# Mutating a minibinder against a bacterial EsaB/YukD family protein

The binder covers a surface of this bacterial EsaB/YukD family protein where a strand runs beside a short helix. Nonpolar side chains line the space between the two, and charged residues sit around the rim.

Target sequence: MMDKETAIVEFEMVKKKLCVDIEVPINISADELVKSLNIAYSLGIETANPRNCFIQAENPIALLKGNRLLKDFGIHNGSILRYTK

Starting binder, a helical design of 80 residues: ERERERERERARAVYFSALLGGGNLEPMSELSLEYVREMVESGELDEMARRIASQLSPESARRVLRAEEEAIREIRRLFQ

Computed backbone of the complex, before any changes:
């Protein structure tokens, strides 16, 4: 079985006042993660419009969007994903 | 009510993690398991998995749907 590397990250939804820990594979694209979180937590993102299809990351600071993999953004255990809208 | 809402969202987070292939259902609290059971019975988890799969590449979609089958089977086992 192929090794699927994951990271445990905090996902903070600021306006919902909700923060959860999630385990995500880091070999998926930022777009895939944003679209998945959008559905799972009903964020209201219009993902067909790429200007809106992003989530902020911290540790490291990055804007998660596009076809780059999470690991290529440097996402690792302890990273924070933040949705402020 | 706030604590119940937080626990329901933790249950959702555990299921979401399992769908992406990163998580394990087993360490959930009794309250979280009850919420997951309710979500299985309502079809909410199946709808979430299918909508997520529709947004992903074909390979990722297949993994999510396979993970859904396994997760739902495990959830039903935990309630026996």
């Amino acid at each position: 079985m192929m090794d699927k590397e994951t990271a445990i990250v905090e996902f903070e939804m600021v306006k919902k006042k909700l923060c959860v820990d999630i385990e995500v594979p880091i070999n998926i694209s930022a777009d895939e993660l944003v679209k998945s979180l959008n559905i799972a937590y009903s964020l209201g993102i219009e993902t067909a419009n790429p200007r809106n299809c992003f989530i902020q990351a911290e540790n490291p600071i990055a804007l998660l969007k596009g076809n780059r993999l999470l690991k290529d953004f440097g996402i690792h255990n302890g990273s924070i994903l933040r949705y402020t809208k | 009510e706030r604590e119940r809402e937080r626990e329901r969202e933790r249950a959702r987070a555990v299921y979401f993690s399992a769908l992406l292939g990163g998580g394990n259902l087993e360490p959930m609290s009794e309250l979280s398991l009850e919420y997951v059971r309710e979500m299985v019975e309502s079809g909410e988890l199946d709808e979430m998995a299918r909508r997520i799969a529709s947004q992903l590449s074909p390979e990722s979609a297949r993994r999510v749907l396979r993970a859904e089958e396994e997760a739902i089977r495990e959830i039903r086992r935990l309630f026996q």

In the starting model, the binder's first helix lies along the target's strand, with binder Phe16 packed against target Ile22, Ser36, Leu37 and Ala40. The binder's third helix and the following loop cover the target's helix from Glu32 to Ala40.

All structures and outcomes here are computed rather than measured, with each effect inferred by comparing predicted complexes. Every candidate is made from the running best and judged against it, and all mutations are in the binder.

## A71I

The A71I variant is predicted to associate with the target more readily than the starting design. Position 71 lies in the fourth helix, where neither alanine nor isoleucine makes steady contact with the target. The larger side chain might improve the binder's own packing, but the contacts offer no explanation. A71I is carried forward.

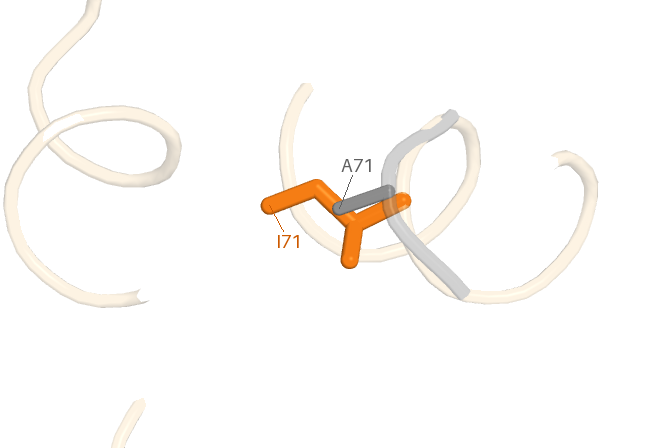
Close-up of A71I, with the old side chain in gray and the new one in orange; target residues, blue in these views, are too distant to appear here. Dashes in these pictures mark polar contacts in a single prediction; the text follows the consensus of the predictions, so the two can differ.

## A13I/G23K

In the A13I/G23K variant, the binder's predicted hold on the target is much weaker. Binder Ala13, in the first helix, packs against target Val20, while binder Gly23, in a loop, only grazes target Glu23. The variant has no reliably placed complex, so its new contacts are unknown. A branched isoleucine may crowd the target's strand, though the lysine could also be responsible. Both mutations are dropped.

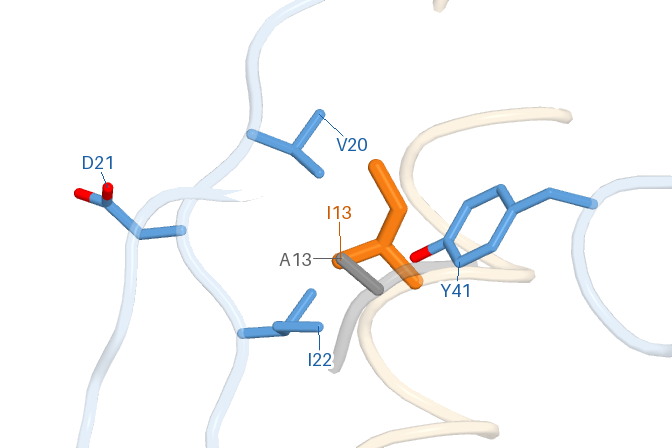
Close-up of A13I with target Val20, Asp21, Ile22 and Tyr41.

## E34P/D46T

The model says E34P/D46T strengthens the interface. Neither position, in the second and third helices respectively, touches the target steadily before or after, and binder Leu20 even loses a contact with target Ser36. Removing acidic side chains could ease repulsion from a fairly acidic target, or the pair could steady the binder's fold. Both ideas are conjecture, and neither mutation can be credited alone. The pair joins A71I in the running best.

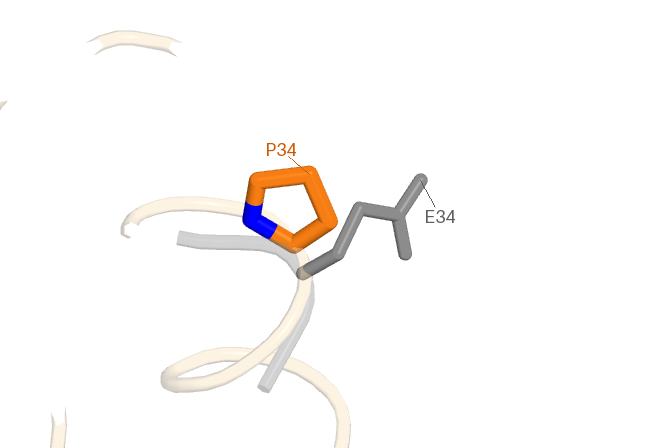
Close-up of E34P, with no target residue near enough to be drawn.

## Q55H

The Q55H variant is expected to associate far less readily than the running best. By this stage binder Gln55, in the third helix, packs against target Lys35 and hydrogen-bonds to target Thr47. Histidine lies against Lys35 and Ser36 but loses that bond, and the bond from binder Ser60 to target Glu32 also disappears. A rigid ring probably cannot place its polar atoms where the flexible amide does. Gln55 stays.

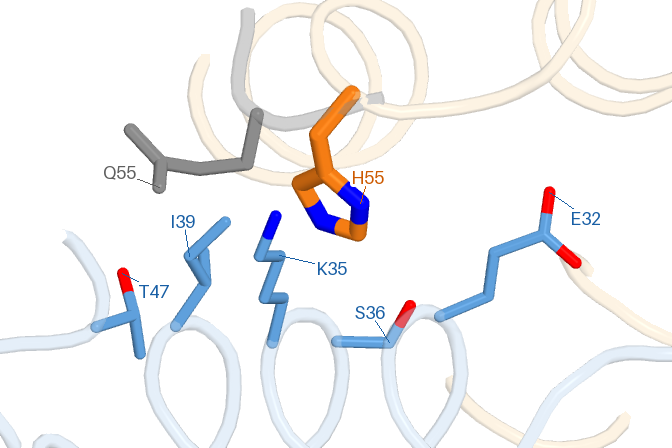
Close-up of Q55H with target Glu32, Lys35, Ser36, Ile39 and Thr47.

## M48Y/L56V

With M48Y/L56V, the modelled hold on the target is much weaker. Binder Met48, in the third helix, rests on target Ala40, and binder Leu56, in the next loop, rests on target Glu32. The prediction no longer settles on a binding arrangement. Tyrosine may be too bulky over Ala40, or valine too short to reach Glu32, and the paired change cannot distinguish these. Neither is kept.

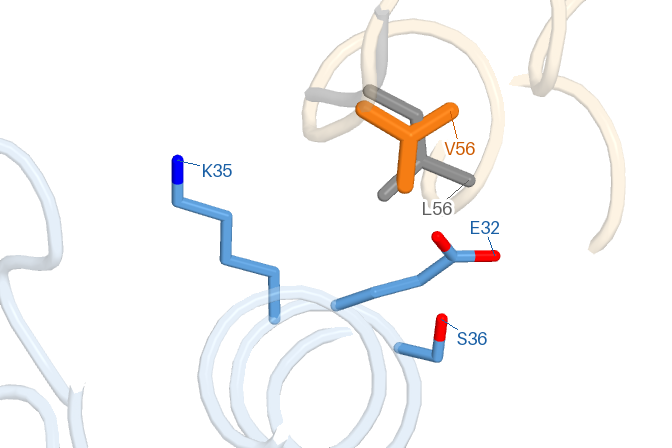
Close-up of L56V, laid onto the earlier design's pose, with target Glu32, Lys35 and Ser36.

## A13Y/I52V

According to the model, A13Y/I52V greatly weakens the interface. Binder Ala13 sits against target Val20, and binder Ile52, in the third helix, packs on target Ser36 and Ile39. No dependable pose emerges for the variant. A large ring could force the first helix off the strand, while valine removes a carbon from the packing against the target's helix. Either could account for the result, and the running best is unchanged.

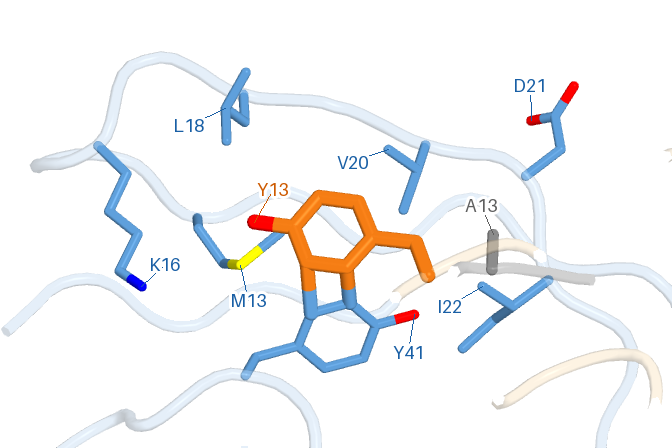
Close-up of A13Y with nearby target residues, including Leu18, Val20, Ile22 and Tyr41.

## L20Q

The L20Q variant is predicted to bind far less readily than the running best. Binder Leu20, late in the first helix, packs against target Pro25. Glutamine still touches that proline, but the binder shifts on the target. Target Val24, Ile28 and Leu33 make this a largely nonpolar neighborhood, which plausibly suits leucine better than an amide that needs hydrogen-bond partners. Leu20 is retained.

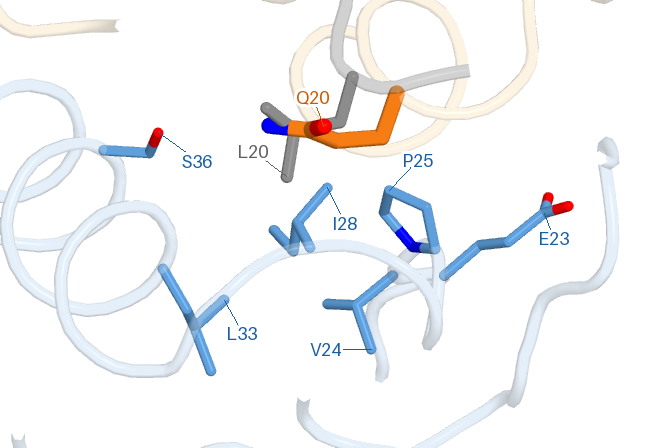
Close-up of L20Q with target Glu23, Val24, Pro25, Ile28, Leu33 and Ser36.

## R12K/I52S

In the R12K/I52S variant, the computed hold is much weaker. Binder Arg12, in the first helix, hydrogen-bonds to the backbone of target Ala40 and packs on target Tyr41, while binder Ile52 covers target Ser36 and Ile39. The variant cannot be placed with confidence. Lysine keeps the charge but lacks arginine's flat guanidinium group, and serine gives up most of isoleucine's nonpolar surface. Both are plausible costs, and both mutations are discarded.

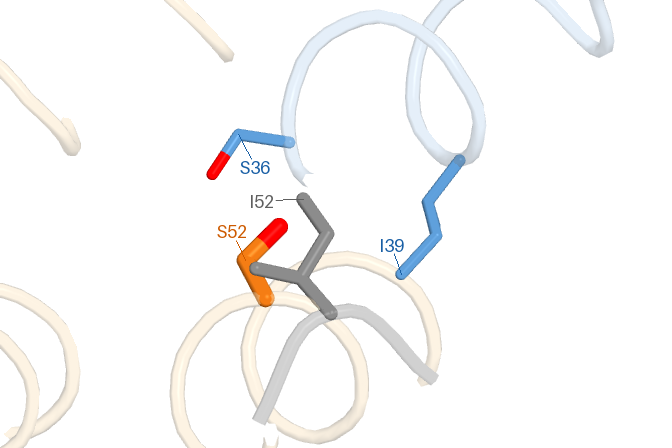
Close-up of I52S with target Ser36 and Ile39.

## S17M/Q55R

The model has S17M/Q55R weakening the interface sharply. Binder Ser17, in the first helix, packs against target Glu23 and hydrogen-bonds to its backbone, and binder Gln55 contacts target Lys35 and Thr47. The variant yields no trustworthy complex. Methionine has no hydroxyl to offer the strand, and arginine would bring positive charge close to Lys35, so either change could be at fault. The pair is set aside.

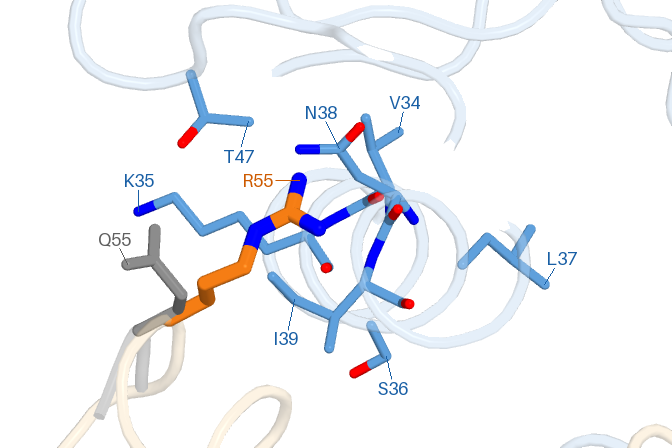
Close-up of Q55R, laid onto the earlier design's pose, with target residues including Lys35, Ser36, Ile39 and Thr47.

## R12Q/L56Y

The R12Q/L56Y variant is expected to associate much less readily than the running best. Like the arginine, binder Gln12 bonds to the backbone of target Ala40, but it no longer packs on target Tyr41. Binder Tyr56 keeps leucine's contact with target Glu32 and adds a hydrogen bond to its backbone. The pose shifts, perhaps through the lost packing or the bulkier ring, and the added bond does not appear to compensate. Neither mutation goes forward.

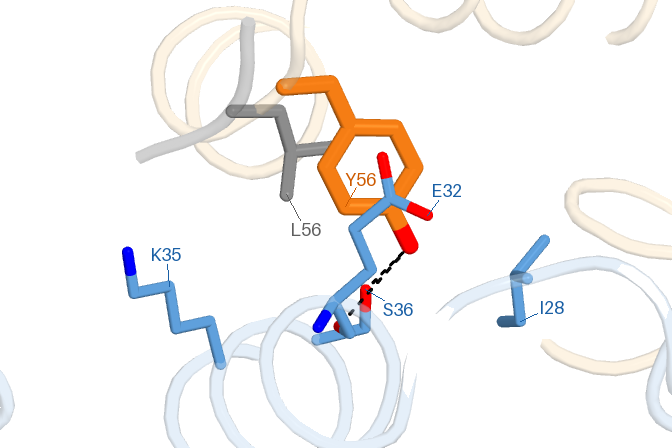
Close-up of L56Y with target Ile28, Glu32, Lys35 and Ser36.

## A13M

With A13M, the binder's predicted hold is far weaker. Alanine's contact with target Val20 gives way to a complex too uncertain to interpret. This mutation comes alone, so the loss belongs to position 13. Even a flexible side chain seems too large here, consistent with the earlier candidates carrying isoleucine or tyrosine. Ala13 stays.

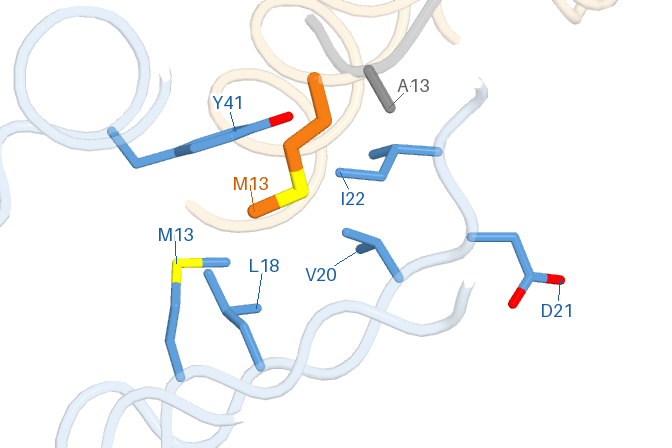
Close-up of A13M with target Met13, Leu18, Val20, Asp21, Ile22 and Tyr41.

## G21K/R51K

The model says G21K/R51K strengthens the interface. Binder Gly21, at the end of the first helix, has no steady target contact, whereas lysine packs on target Thr6 and Glu23 and forms a salt bridge with the latter. In the third helix, binder Lys51 packs on target Ile39 just as arginine does. Elsewhere, binder Leu20 gains contact with target Val24, and binder Arg63 forms a salt bridge with target Glu32.

A long, positive side chain suits the acidic edge of the strand, making Lys21 the likelier contributor, although neither mutation is tested alone. Both are added to the running best.

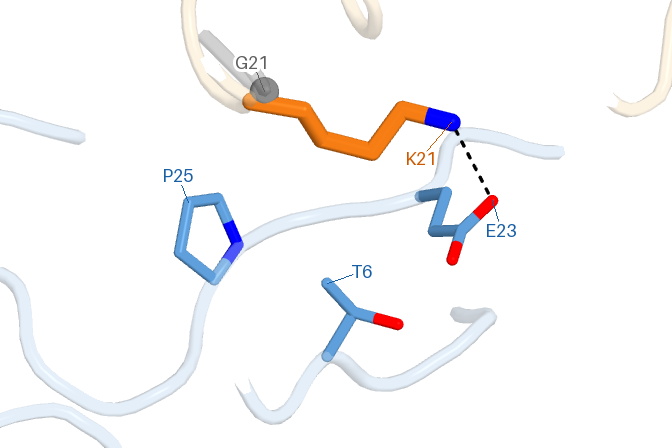
Close-up of G21K with target Thr6, Glu23 and Pro25.

## K21P

The K21P variant is predicted to associate far less readily than the running best. Proline touches target Thr6, Glu23 and Pro25 but cannot form lysine's salt bridge. Binder Ala13 gains packing on target Val20, yet binder Leu20, Gln55 and Arg63 lose their links to target Val24, Thr47 and Glu32, respectively. Such widespread changes suggest that proline, which lacks a backbone NH, also disturbs the end of the helix. Lys21 is kept.

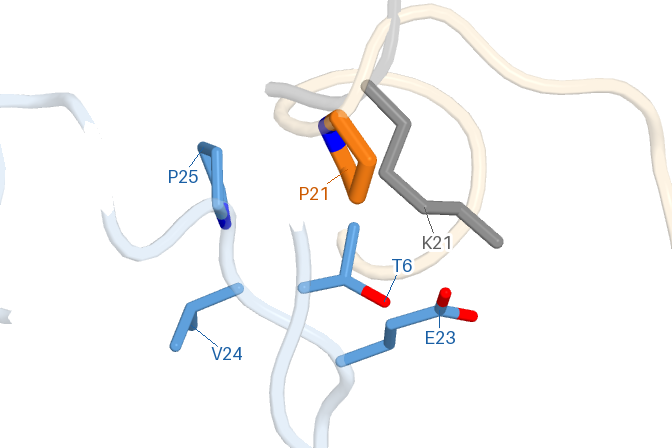
Close-up of K21P with target Thr6, Glu23, Val24 and Pro25.

## A13M/R63A

In the A13M/R63A variant, the modelled hold is much weaker. Binder Ala13 now only brushes target Val20, Asp21, Ile22 and Tyr41. Methionine packs on Asp21, but binder Glu9 loses target Leu18 and binder Arg12 loses Tyr41, as though the helix were being levered away. In the fourth helix, alanine at 63 gives up the salt bridge with target Glu32. Since A13M alone fares poorly in an earlier background, the cost of R63A remains unclear. Both are dropped.

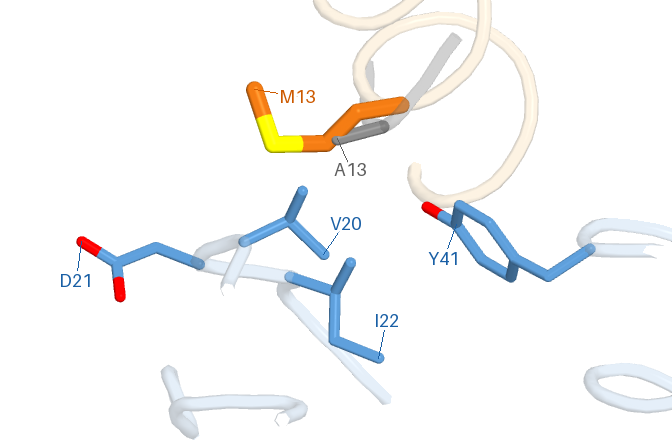
Close-up of A13M with target Val20, Asp21, Ile22 and Tyr41.

## L20A/P27E

By the model's account, L20A/P27E weakens the interface severely. Binder Ala20 still touches target Val24 and Pro25, with less surface than leucine offers. Binder Pro27, in a loop, lightly touches target Glu23, and glutamate there makes no steady contact. Binder Ser57 gains a hydrogen bond to target Glu32, but binder Arg63 loses its salt bridge to that residue and binder Lys21 leaves target Thr6. Thinner packing, a looser loop or charge repulsion could each contribute. The running best stands.

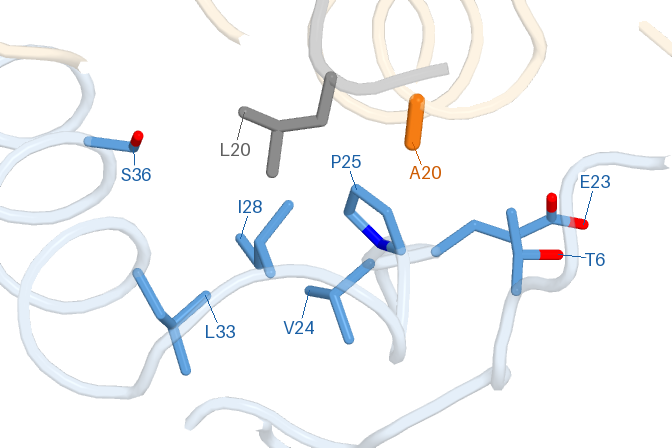
Close-up of L20A with target residues including Val24, Pro25, Ile28 and Leu33.

## L20T

The L20T variant is expected to associate less readily than the running best, though the loss is not severe. Threonine keeps the contact with target Pro25 and adds a hydrogen bond to the backbone of target Glu23, but loses target Val24. The bond may partly offset the smaller nonpolar surface. Together with the glutamine and alanine candidates, this suggests a preference for a full-sized hydrophobic side chain, and Leu20 stays.

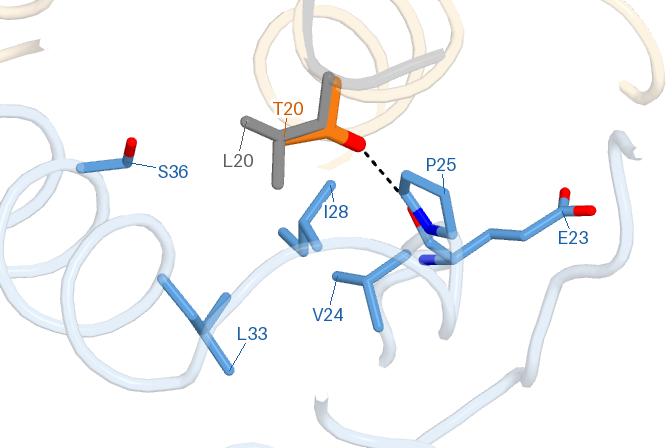
Close-up of L20T with target Glu23, Val24, Pro25, Ile28, Leu33 and Ser36.

## R12E

With R12E, the predicted hold on the target is far weaker. Binder Arg12 engages the backbone of target Ala40 and the side chain of Tyr41, whereas the glutamate variant finds no convincing placement. A carboxylate cannot donate a hydrogen bond to a backbone carbonyl, and the shorter side chain probably covers the tyrosine poorly. This single mutation supports a role for arginine that the earlier pairs could only suggest. Arg12 is retained.

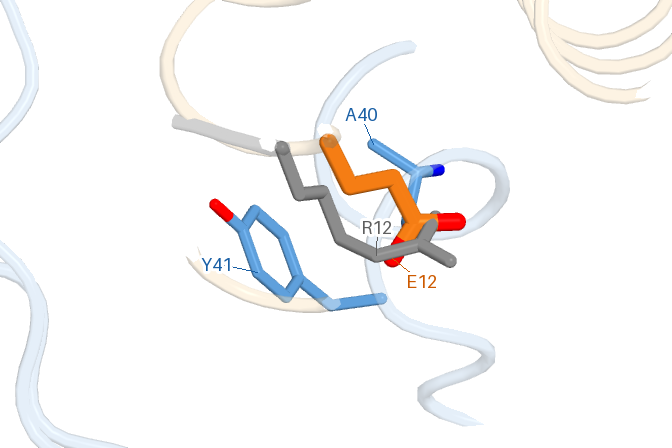
Close-up of R12E, laid onto the earlier design's pose, with target Ala40 and Tyr41.

## A13F

The model indicates that A13F greatly weakens the interface. Binder Ala13 makes only glancing contact with target Val20, Asp21, Ile22 and Tyr41, and phenylalanine leaves the complex without a well-defined pose. Light contact need not mean spare room: the helix probably passes too close to the target to admit a ring. Ala13 remains.

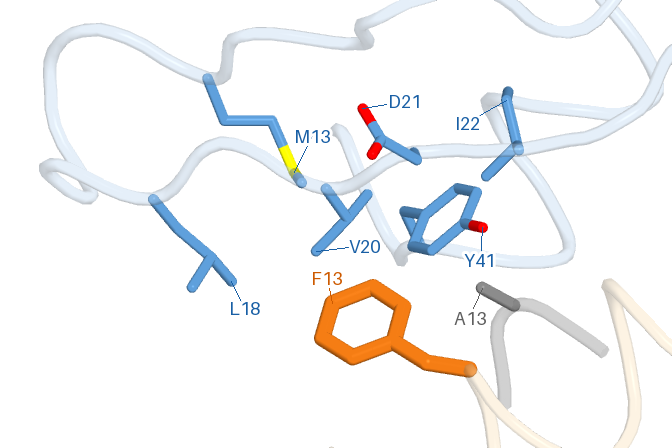
Close-up of A13F with target Met13, Leu18, Val20, Asp21, Ile22 and Tyr41.

## Y15F/S17T

The Y15F/S17T variant is predicted to bind much less readily than the running best. Binder position 15, in the first helix, has no steady target contact with either ring. Binder Thr17 preserves serine's packing on target Glu23 and the bond to its backbone, while binder Leu20 loses target Val24. The extra methyl group might nudge the helix, or the missing tyrosine hydroxyl might matter within the binder, but the contacts hardly explain so large a loss. Neither mutation is adopted.

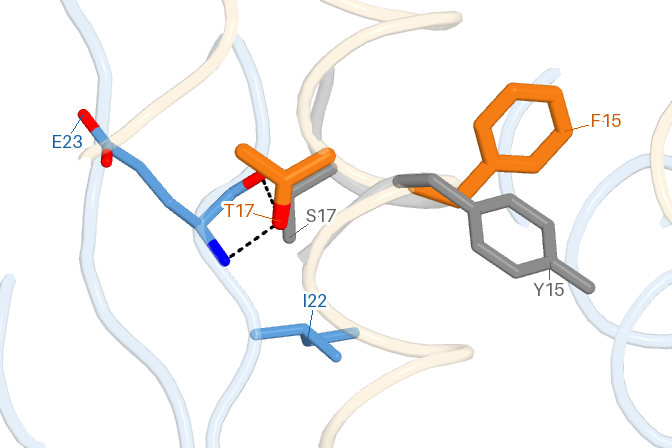
Close-up of Y15F/S17T with target Ile22 and Glu23.

## The best design and what the target favors

The best design overall carries G21K/E34P/D46T/R51K/A71I. Its interface is confidently modelled, and its predicted binding is far better than that of the starting design.

Final binder sequence: ERERERERERARAVYFSALLKGGNLEPMSELSLPYVREMVESGELTEMARKIASQLSPESARRVLRAEEEIIREIRRLFQ

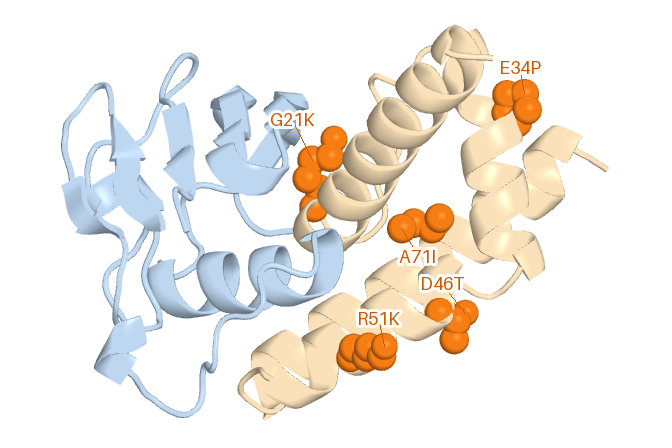
The whole final complex, with the target in pale blue, the binder in pale orange and the side chains that differ from the start as orange spheres.

The predictions favor a nonpolar center. Binder Phe16 packs on target Ile22, Ser36, Leu37 and Ala40, though its importance is not tested by mutation. Binder position 20 prefers leucine against target Val24 and Pro25. Along the target's helix, binder Met48, Ile52 and Leu56 cover Ala40, Ser36/Ile39 and Glu32/Lys35, respectively, and binder Lys51 lies on Ile39. The case for keeping positions 48, 52 and 56 rests on paired mutations only.

Around that center, the models favor well-placed polar groups: binder Arg12 at target Ala40 and Tyr41, Ser17 at the backbone of target Glu23, and Gln55 at target Thr47. Positive side chains suit the acidic rim, with binder Lys21 meeting target Glu23 and binder Arg63, supported by Ser60, meeting target Glu32. Binder Pro34, Thr46 and Ile71 accompany predicted gains without steady target contact, for reasons that remain uncertain.

The predictions argue most consistently against enlarging binder Ala13. They also disfavor small or polar replacements for Leu20, glutamate at 12, proline at 21 and histidine at 55. Against this surface, they favor keeping the close fit at the center and pairing charges at its edge.